Target, a polymerase beta nucleotidyltransferase domain-containing protein from Gammaproteobacteria: MKEMIPERVKTIVKVISTEFNHRFQGKANLIWFGSWIKGNAYPQSDIDLAIEYNEELNSQDLTHFRNWLDDFPTLYRIDLVDMKSASDLLKQEIKRYGQRL

Starting binder, a minibinder of 86 residues: SEEIKILAKWVKDSIGGIEKSIRQIEEDLEELLELIESGDFSKESLKDMGRLARKIEKNALRIISDSEGLANFIEMLKEAIKEAQQ

Structure prediction before any mutation:
């Protein structure tokens, strides 16, 4: 049975993407991928996000965003993948199924 | 039935989530202990220790949540099996 994405998960993703875009608009995109997008998530599945770069980002700014994300008040595990270091297979999954935020 | 298969997959996925949380706690604790052993208790180092401790706490809470979910999925699986026997 294919599950609809819960509102709590959508809200978390919206808050995170809004903050990402506030910090990096035009320089990078955040892509939502993984089991929630593919429709095979279980109720506590991880939230998988990928950074797609349009240009090089300041490393300190990235560290600040990662720290903000680590302190975000949720028990969902949020995996933030850097597309520059992702395997070819993962890049293909993100391109095929991912939803740009 | 399809319901039994889906619930069994959710049980398996829940266990996978718990395993991930344990691994993350182990990694963060190792990093925390290395910072403590370095003897650097500057404001910057203490801030990093705090961040690691909060990450460990989150993963511990996630294990509790996943364990409760696992128990619930097992109960649902038992009920689905009972209905299939009718």
């Amino acid at each position: 049975m294919k599950e609809m994405i819960p509102e709590r998960v959508k809200t978390i993703v919206k808050v995170i993407s809004t903050e990402f875009n506030h910090r990096f608009q035009g320089k990078a995109n955040l892509i939502w991928f993984g089991s929630w997008i593919k429709g095979n998530a279980y109720p506590q599945s991880d939230i998988d996000l990928a950074i797609e770069y349009n240009e090089e980002l300041n490393s300190q700014d990235l560290t600040h965003f990662r720290n903000w994300l680590d302190d975000f008040p949720t028990l969902y595990r949020i995996d933030l993948v850097d597309m520059k270091s992702a395997s070819d297979l993962l890049k293909q999954e993100i391109k095929r199924y991912g939803q740009r935020l | 039935s399809e319901e039994i298969k889906i619930l069994a997959k959710w049980v398996k996925d829940s266990i996978g989530g718990i395993e991930k949380s344990i691994r993350q706690i182990e990694e963060d604790l190792e990093e925390l202990l290395e910072l403590i052993e370095s003897g650097d208790f500057s404001k910057e180092s203490l801030k990093d220790m705090g961040r690691l401790a909060r990450k460990i706490e989150k993963n511990a809470l996630r294990i509790i949540s996943d364990s409760e979910g696992l128990a619930n999925f097992i109960e649902m699986l038992k009920e689905a099996i009972k209905e299939a026997q009718q």

All structures and outcomes described here were computed, not measured in a laboratory.

The binder met the target with two helices. The site they covered has three parts. One is a loop running from A41 to D46, where Y42 and P43 offer a greasy, partly aromatic surface and Q44 and D46 offer polar partners. The second is the end of a helix, with N67 and the acidic pair D70 and D71. The third is the loop from F72 to R77, which has exposed backbone, the hydrophobic L75 and the positively charged R77.

In the starting model, W10 and D13 on the binder's first helix lay against Y42, with K20 and S21 further along near R77. On the second helix, R51, R54, K55 and K58 faced the target's acidic helix end, L61 and R62 reached the F72 to R77 loop, and F73 sat against P43. This was the first template, and each step below was compared with the best design so far.

**Step 1: positions 6, 54 and 59**

The mutations were I to V at position 6, R to K at position 54 and N to Q at position 59. I6 had no steady contact with the target, R54 formed a salt bridge with the target's D71, and N59 only grazed R77. The triple mutant was predicted to grip the target less firmly than the template, which was kept. In the model, K54 no longer held D71, while V6 and Q59 behaved like the residues they replaced. Lysine keeps the positive charge but is shorter than arginine, which may be why the salt bridge was lost. The other two mutations could still have contributed.

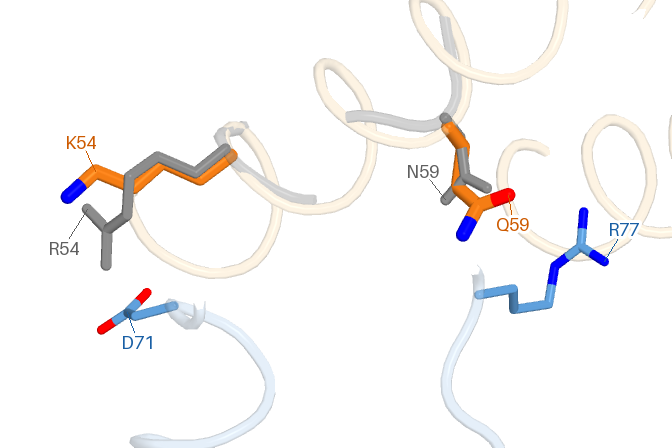
Close-up of R54K and N59Q, with the old side chains in gray, the new ones in orange and the target's D71 and R77 in blue. Dashes in these pictures mark polar contacts in a single prediction; a bond that most other predictions lack is treated as absent in the text.

**Step 2: positions 6, 10 and 65**

Here I became W at position 6, W became Y at position 10, and S became T at position 65. W10 had been lying against Y42 and P43, S65 was at the edge of Q44 and L75, and I6 touched nothing steadily. Due to these mutations, the interaction was predicted to be badly undermined, so the template stood. The model gave no trustworthy placement for the variant, so its new contacts cannot be read. One possible factor is that tyrosine offers a smaller aromatic surface than tryptophan to Y42 and P43, but the bulky new W6 may matter as much.

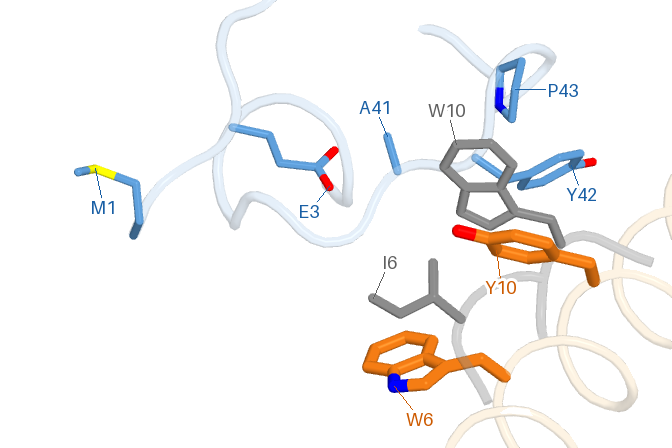
Close-up of W10Y and I6W, with the target's M1, E3, A41, Y42 and P43.

**Step 3: positions 13, 35 and 53**

The mutations were D to K at position 13, L to I at position 35 and A to I at position 53. D13 touched Y42 and hydrogen-bonded to it through its own backbone; L35 and A53 had no steady contact. Incorporating all three was predicted to leave affinity about the same, and the template was not replaced. K13 kept both contacts with Y42. That makes sense for the hydrogen bond, since a backbone contact need not depend on the side chain. Elsewhere, R62 gave up its salt bridge with D46 and moved toward L75 and Y76.

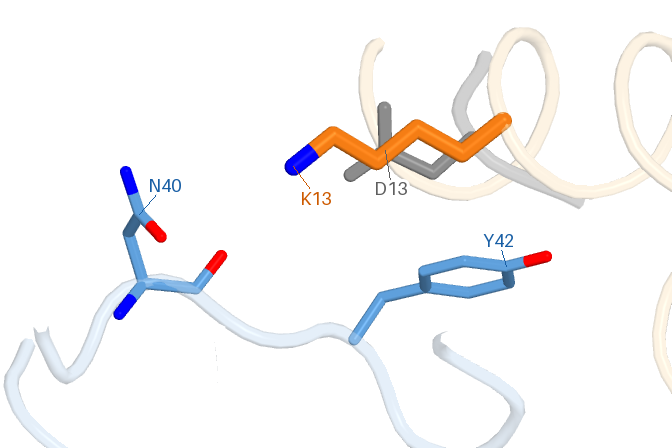
Close-up of D13K, with the target's N40 and Y42.

**Step 4: positions 58 and 62**

K became W at position 58, and R became Q at position 62. The side chain of K58 had hydrogen-bonded to the backbone of D70 and F72. R62 was the busiest residue in the interface: it hydrogen-bonded to Y42 and to the backbone of Q44 and L75, and paired with D46, despite lying near the like-charged R77. The double mutant was predicted to grip the target far less firmly than the template, which stayed in place. No reliable pose came out of the model. Both mutations removed a positive charge from a site rich in acidic residues, a likely but unproven reason.

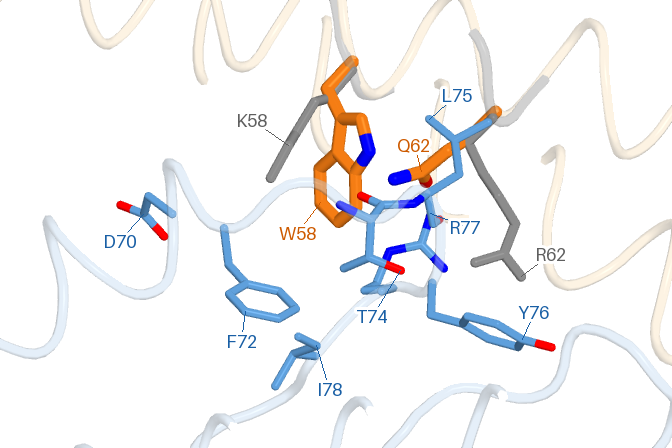
Close-up of R62Q and K58W, laid onto the template's pose, with the target's D70, F72, T74, L75, Y76, R77 and I78.

**Step 5: positions 6, 61 and 62**

This step combined I to K at position 6, L to S at position 61 and R to S at position 62. I6 was still without a steady contact, L61 rested on the target's L75, and R62 had the same wide set of partners as before. Due to these mutations, the interaction was predicted to be severely undermined, and the template was retained. Again the variant's placement was too uncertain to describe. Serine is small and uncharged, so it could replace neither leucine's greasy surface nor arginine's charge and reach. The two losses cannot be separated here.

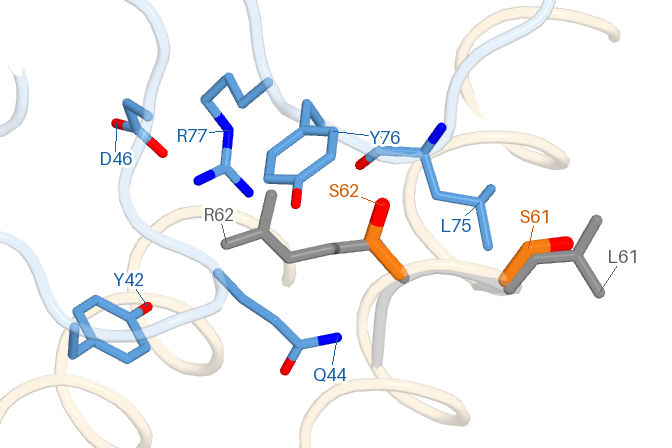
Close-up of R62S and L61S, laid onto the template's pose, with the target's Y42, Q44, D46, L75, Y76 and R77.

**Step 6: positions 20 and 73**

K became D at position 20, and F became E at position 73. K20 formed a salt bridge with D46 and lay along R77, while F73 covered P43. Incorporating this pair was predicted to reduce affinity sharply, so the template did not change. The model did not settle on a dependable pose. Aspartate at position 20 would put a negative charge where a positive one had paired with D46, and glutamate at position 73 would put a charge against a nonpolar proline. Either could plausibly do harm.

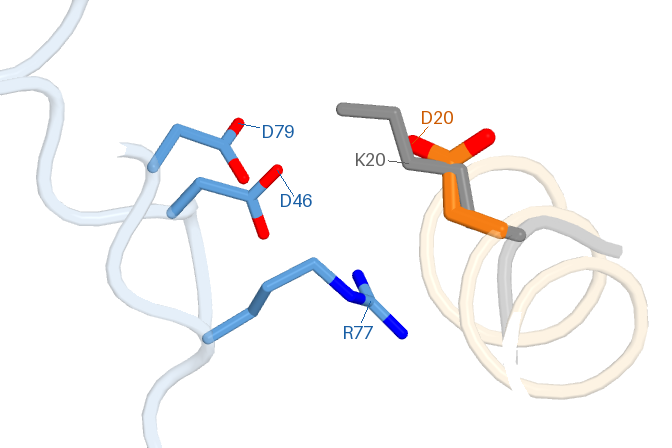
Close-up of K20D, laid onto the template's pose, with the target's D46, R77 and D79.

**Step 7: positions 13 and 58**

The mutations were D to L at position 13 and K to E at position 58. D13 held Y42 as before, and K58 bonded to the backbone of D70 and F72. The variant was predicted to grip the target far less firmly than the template, which was kept. Its pose was not reliable enough to list contacts. The charge reversal at position 58 is the likelier problem, since it would set a glutamate beside the acidic D70 and D71, though L13 was never tested alone.

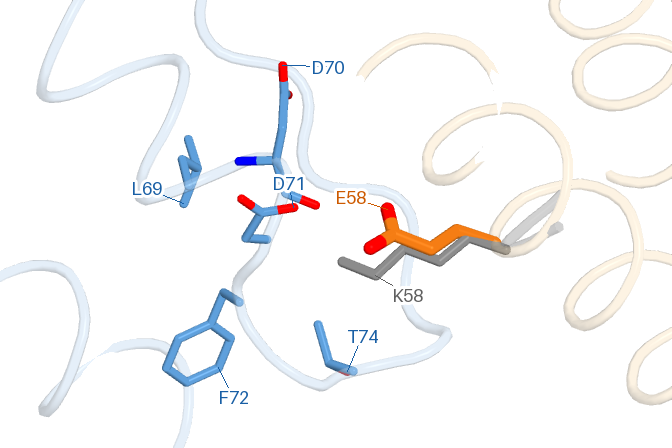
Close-up of K58E, laid onto the template's pose, with the target's L69, D70, D71, F72 and T74.

**Step 8: positions 13, 62 and 73**

Here D became N at position 13, R became Y at position 62, and F became N at position 73. All three old residues were in contact: D13 with Y42, R62 with Y42, Q44, D46 and L75, and F73 with P43. Due to these mutations, the interaction was predicted to be strongly undermined, and the template remained. The model could not place the variant with confidence. Tyrosine lacks the charge that R62 used to pair with D46, and asparagine is a polar stand-in for a greasy ring. The step does not show which loss weighed more.

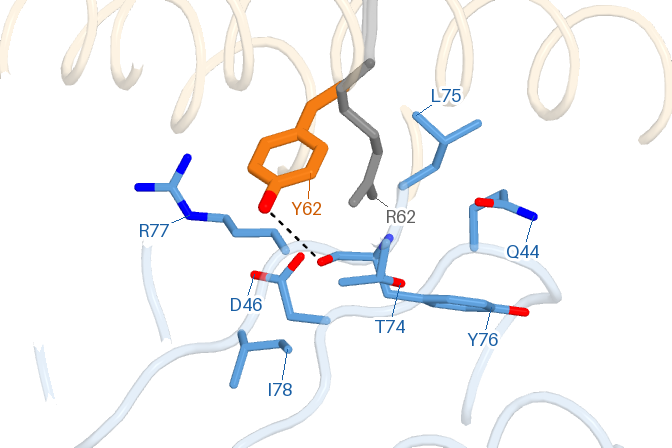
Close-up of R62Y, with the target's Q44, D46, T74, L75, Y76, R77 and I78.

**Step 9: positions 9, 55 and 73**

The mutations were K to Q at position 9, K to V at position 55 and F to D at position 73. K9 brushed N40, K55 lay against D70, and F73 covered P43. Incorporating them was predicted to reduce affinity greatly, so the template carried over. No contacts could be assigned with confidence. A charged aspartate is a poor match for P43, and valine gives up a positive charge near D70; both are reasonable suspects.

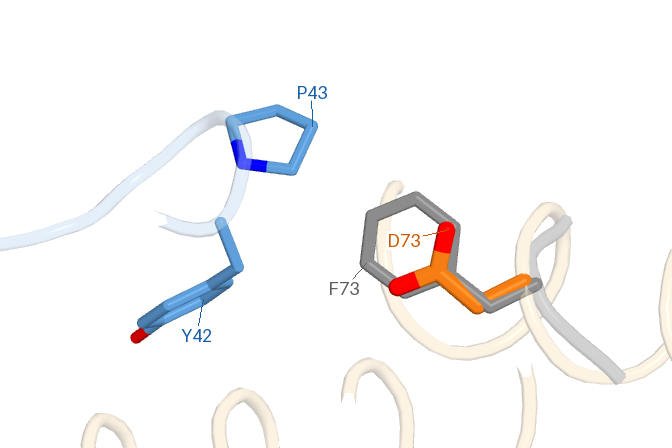
Close-up of F73D, laid onto the template's pose, with the target's Y42 and P43.

**Step 10: positions 9, 59 and 66**

K became F at position 9, N became D at position 59, and D became R at position 66. All three old residues were at the fringe: K9 near N40, N59 near R77 and D66 near Q44. The triple mutant was predicted to grip the target about as firmly as the template, which was not replaced. D59 now formed a salt bridge with R77, as opposite charges can, and R66 lay on Q44 and hydrogen-bonded to its backbone. Against that, L61 lost L75 and R62 lost D46. The gains and losses may roughly have cancelled.

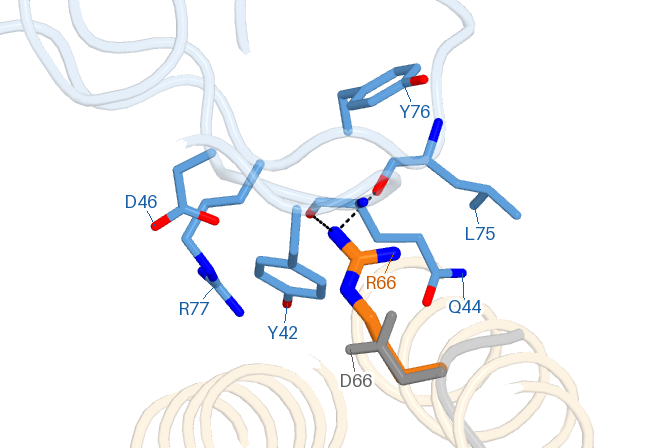
Close-up of D66R, with the target's Y42, Q44, D46, L75, Y76 and R77.

**Step 11: positions 13 and 73**

This step paired D to E at position 13 with F to L at position 73. D13 touched Y42, and F73 touched P43. Due to these mutations, the interaction was predicted to be undermined, and the template held. E13 kept both of D13's contacts, but L73 had no steady contact at all. Leucine is greasy but lacks phenylalanine's flat aromatic ring, which may explain the lost contact with P43. L61 also came away from L75.

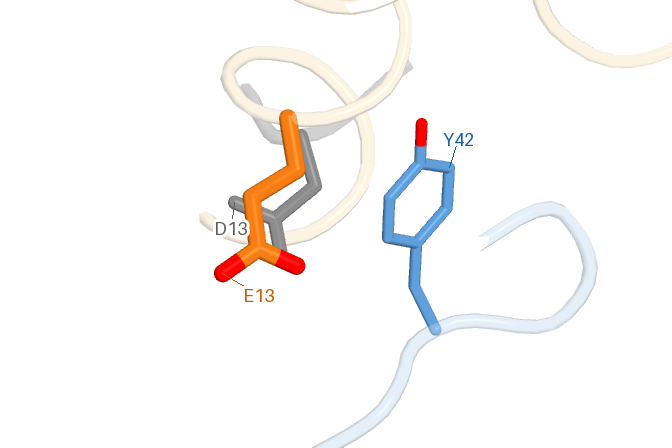
Close-up of D13E, with the target's Y42.

**Step 12: positions 59 and 72**

N became D at position 59, and N became L at position 72. N59 only skimmed R77, and N72 had no steady contact. Incorporating the two was predicted to reduce affinity, so the template stayed. D59 did no more than skim R77, without the salt bridge seen in step 10, and L72 touched nothing steadily. R51, R62 and S65 even gained contacts, so the contacts do not explain this result.

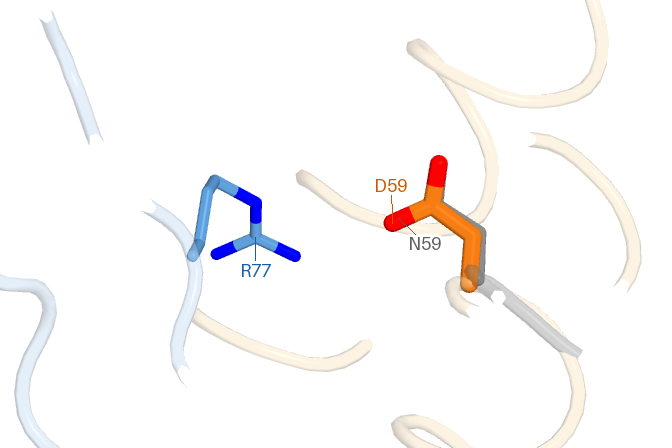
Close-up of N59D, with the target's R77.

**Step 13: positions 13, 55 and 61**

The mutations were D to Y at position 13, K to Y at position 55 and L to W at position 61. The old residues touched Y42, D70 and L75 respectively. The variant was predicted to grip the target less firmly than the template, which was retained. All three new aromatic residues kept their predecessors' contacts, but R62 exchanged its salt bridge with D46 for contacts around L75, Y76 and R77. That loss may have counted, but a similar shift in step 3 came with little change, so the cause is open.

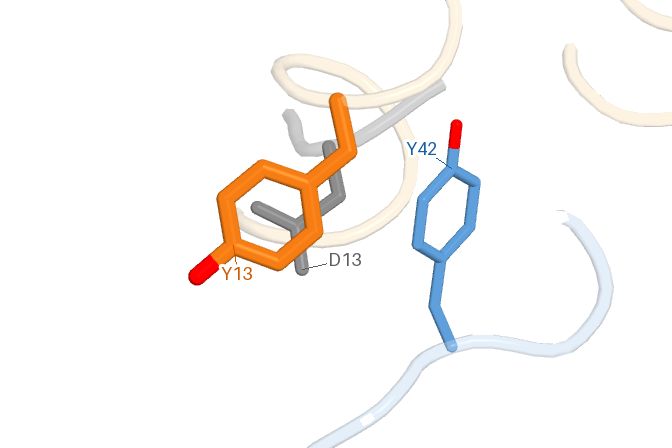
Close-up of D13Y, with the target's Y42.

**Step 14: positions 54 and 66**

R became A at position 54, and D became Q at position 66. R54 held D71 in a salt bridge, and D66 sat at the edge of Q44. Due to these mutations, the interaction was predicted to be reinforced, and this design became the new template. A54 touched nothing, and Q66 stayed at the edge of Q44. The gains lay elsewhere: K58 added a hydrogen bond to the backbone of T74, and R62 bonded to the backbone of Y76 and lay along R77. K55 and L61 lost their contacts. Removing the negative charge of D66 near acidic D46 may have helped, but the contacts do not single out either mutation.

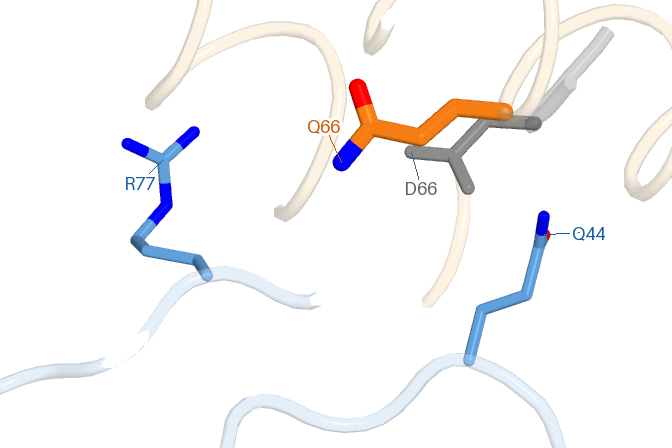
Close-up of D66Q, with the target's Q44 and R77.

**Step 15: positions 10, 13 and 73**

Working from the new template, this step changed W to Y at position 10, D to M at position 13 and F to Y at position 73. W10 lay on Y42 and P43, as F73 now did too, and D13 kept its usual hold on Y42. Incorporating the three was predicted to reduce affinity, so the template from step 14 stood. Y10 and M13 kept their contacts, while Y73 kept P43 but lost Y42. The smaller ring at position 10 may have weakened the aromatic patch, though the contact list alone does not prove it.

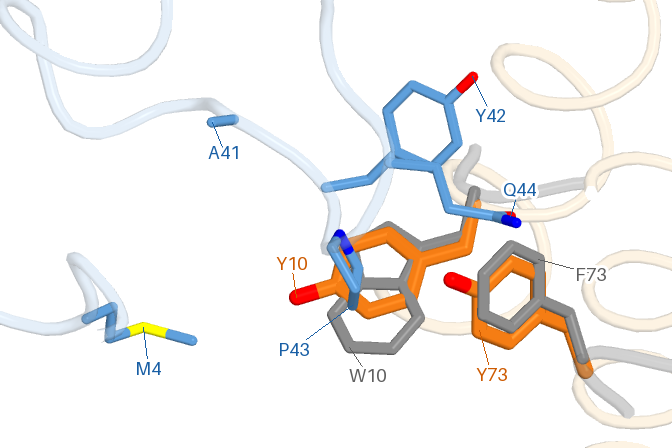
Close-up of W10Y and F73Y, with the target's M4, A41, Y42, P43 and Q44.

**Step 16: positions 50, 54 and 73**

The mutations were G to K at position 50, A to R at position 54 and F to Y at position 73. G50 and A54 had no steady contact, and F73 covered Y42 and P43. The variant was predicted to grip the target more firmly than the template, and so replaced it. R54 restored the salt bridge with D71. Y73 kept both of F73's contacts and added a hydrogen bond to Q44, which phenylalanine's nonpolar side chain could not make. K50 touched nothing steadily. The two new polar contacts are the likely source of the gain, but their shares are unknown.

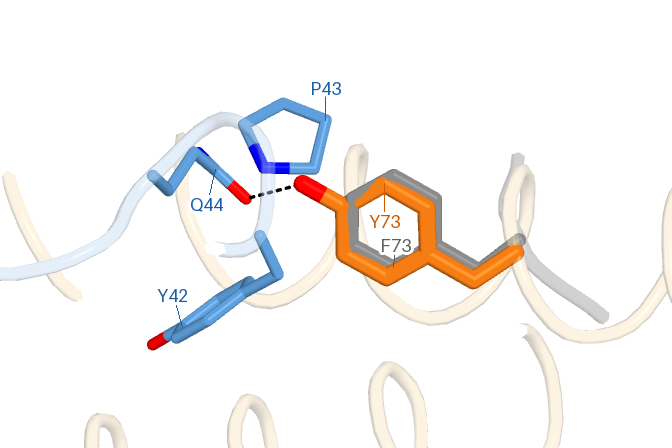
Close-up of F73Y, with the target's Y42, P43 and Q44.

**Step 17: positions 59 and 65**

N became R at position 59, and S became A at position 65. In the current template, N59 hydrogen-bonded to R77, and S65 bonded to Q44 through both its backbone and its side chain. Due to these mutations, the interaction was predicted to be undermined, and the step 16 design stayed as the template. R59 had no steady contact, plausibly because it carries the same charge as R77. A65 kept only the backbone bond, since alanine has no polar side chain.

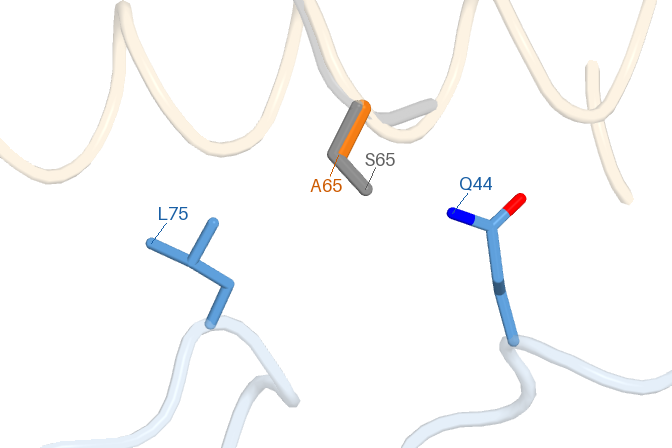
Close-up of S65A, with the target's Q44 and L75.

**The best design and what the target wants**

The best design was the one from step 16, which differs from the start by G50K, D66Q and F73Y; its binding was predicted to be far stronger than the starting binder's.

Final binder: SEEIKILAKWVKDSIGGIEKSIRQIEEDLEELLELIESGDFSKESLKDMKRLARKIEKNALRIISQSEGLANYIEMLKEAIKEAQQ

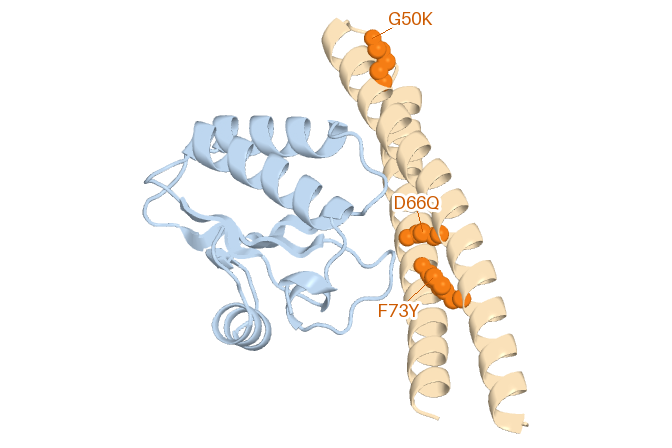
The whole final complex, with the target in pale blue, the binder in pale orange and the side chains that differ from the start as orange spheres.

The predictions favor a binder that meets Y42 and P43 with aromatic residues at positions 10 and 73. Tryptophan stayed at position 10, and both steps with tyrosine there fared worse, though never alone. At position 73, phenylalanine and tyrosine both served in good designs, and tyrosine could also reach Q44. Leucine and the polar or acidic replacements all came with losses.

They also favor positive charge facing the acidic residues. K20 near D46 and D79, R51 near D70, and K58 and R62 along the backbone of the F72 to R77 loop carry much of the final interface. Every replacement tried at positions 20, 58 and 62 came with a large predicted loss, always alongside other mutations. R54 can pair with D71, but a design with alanine there also improved on its template, so this contact looks helpful rather than essential.

Near R77 and Q44, small polar residues appear to suit the site: N59 and S65 both hydrogen-bond in the final model, and no replacement at either was part of an improvement. Position 13 is more forgiving, since its contacts with Y42 survived several side chains, yet no change there was part of an improvement either.

What to avoid, on this evidence, is acidic residues facing D46 or D70, charged or small polar residues against P43, and extra positive charge beside R77 unless, like K20 and R62, it also finds a partner nearby.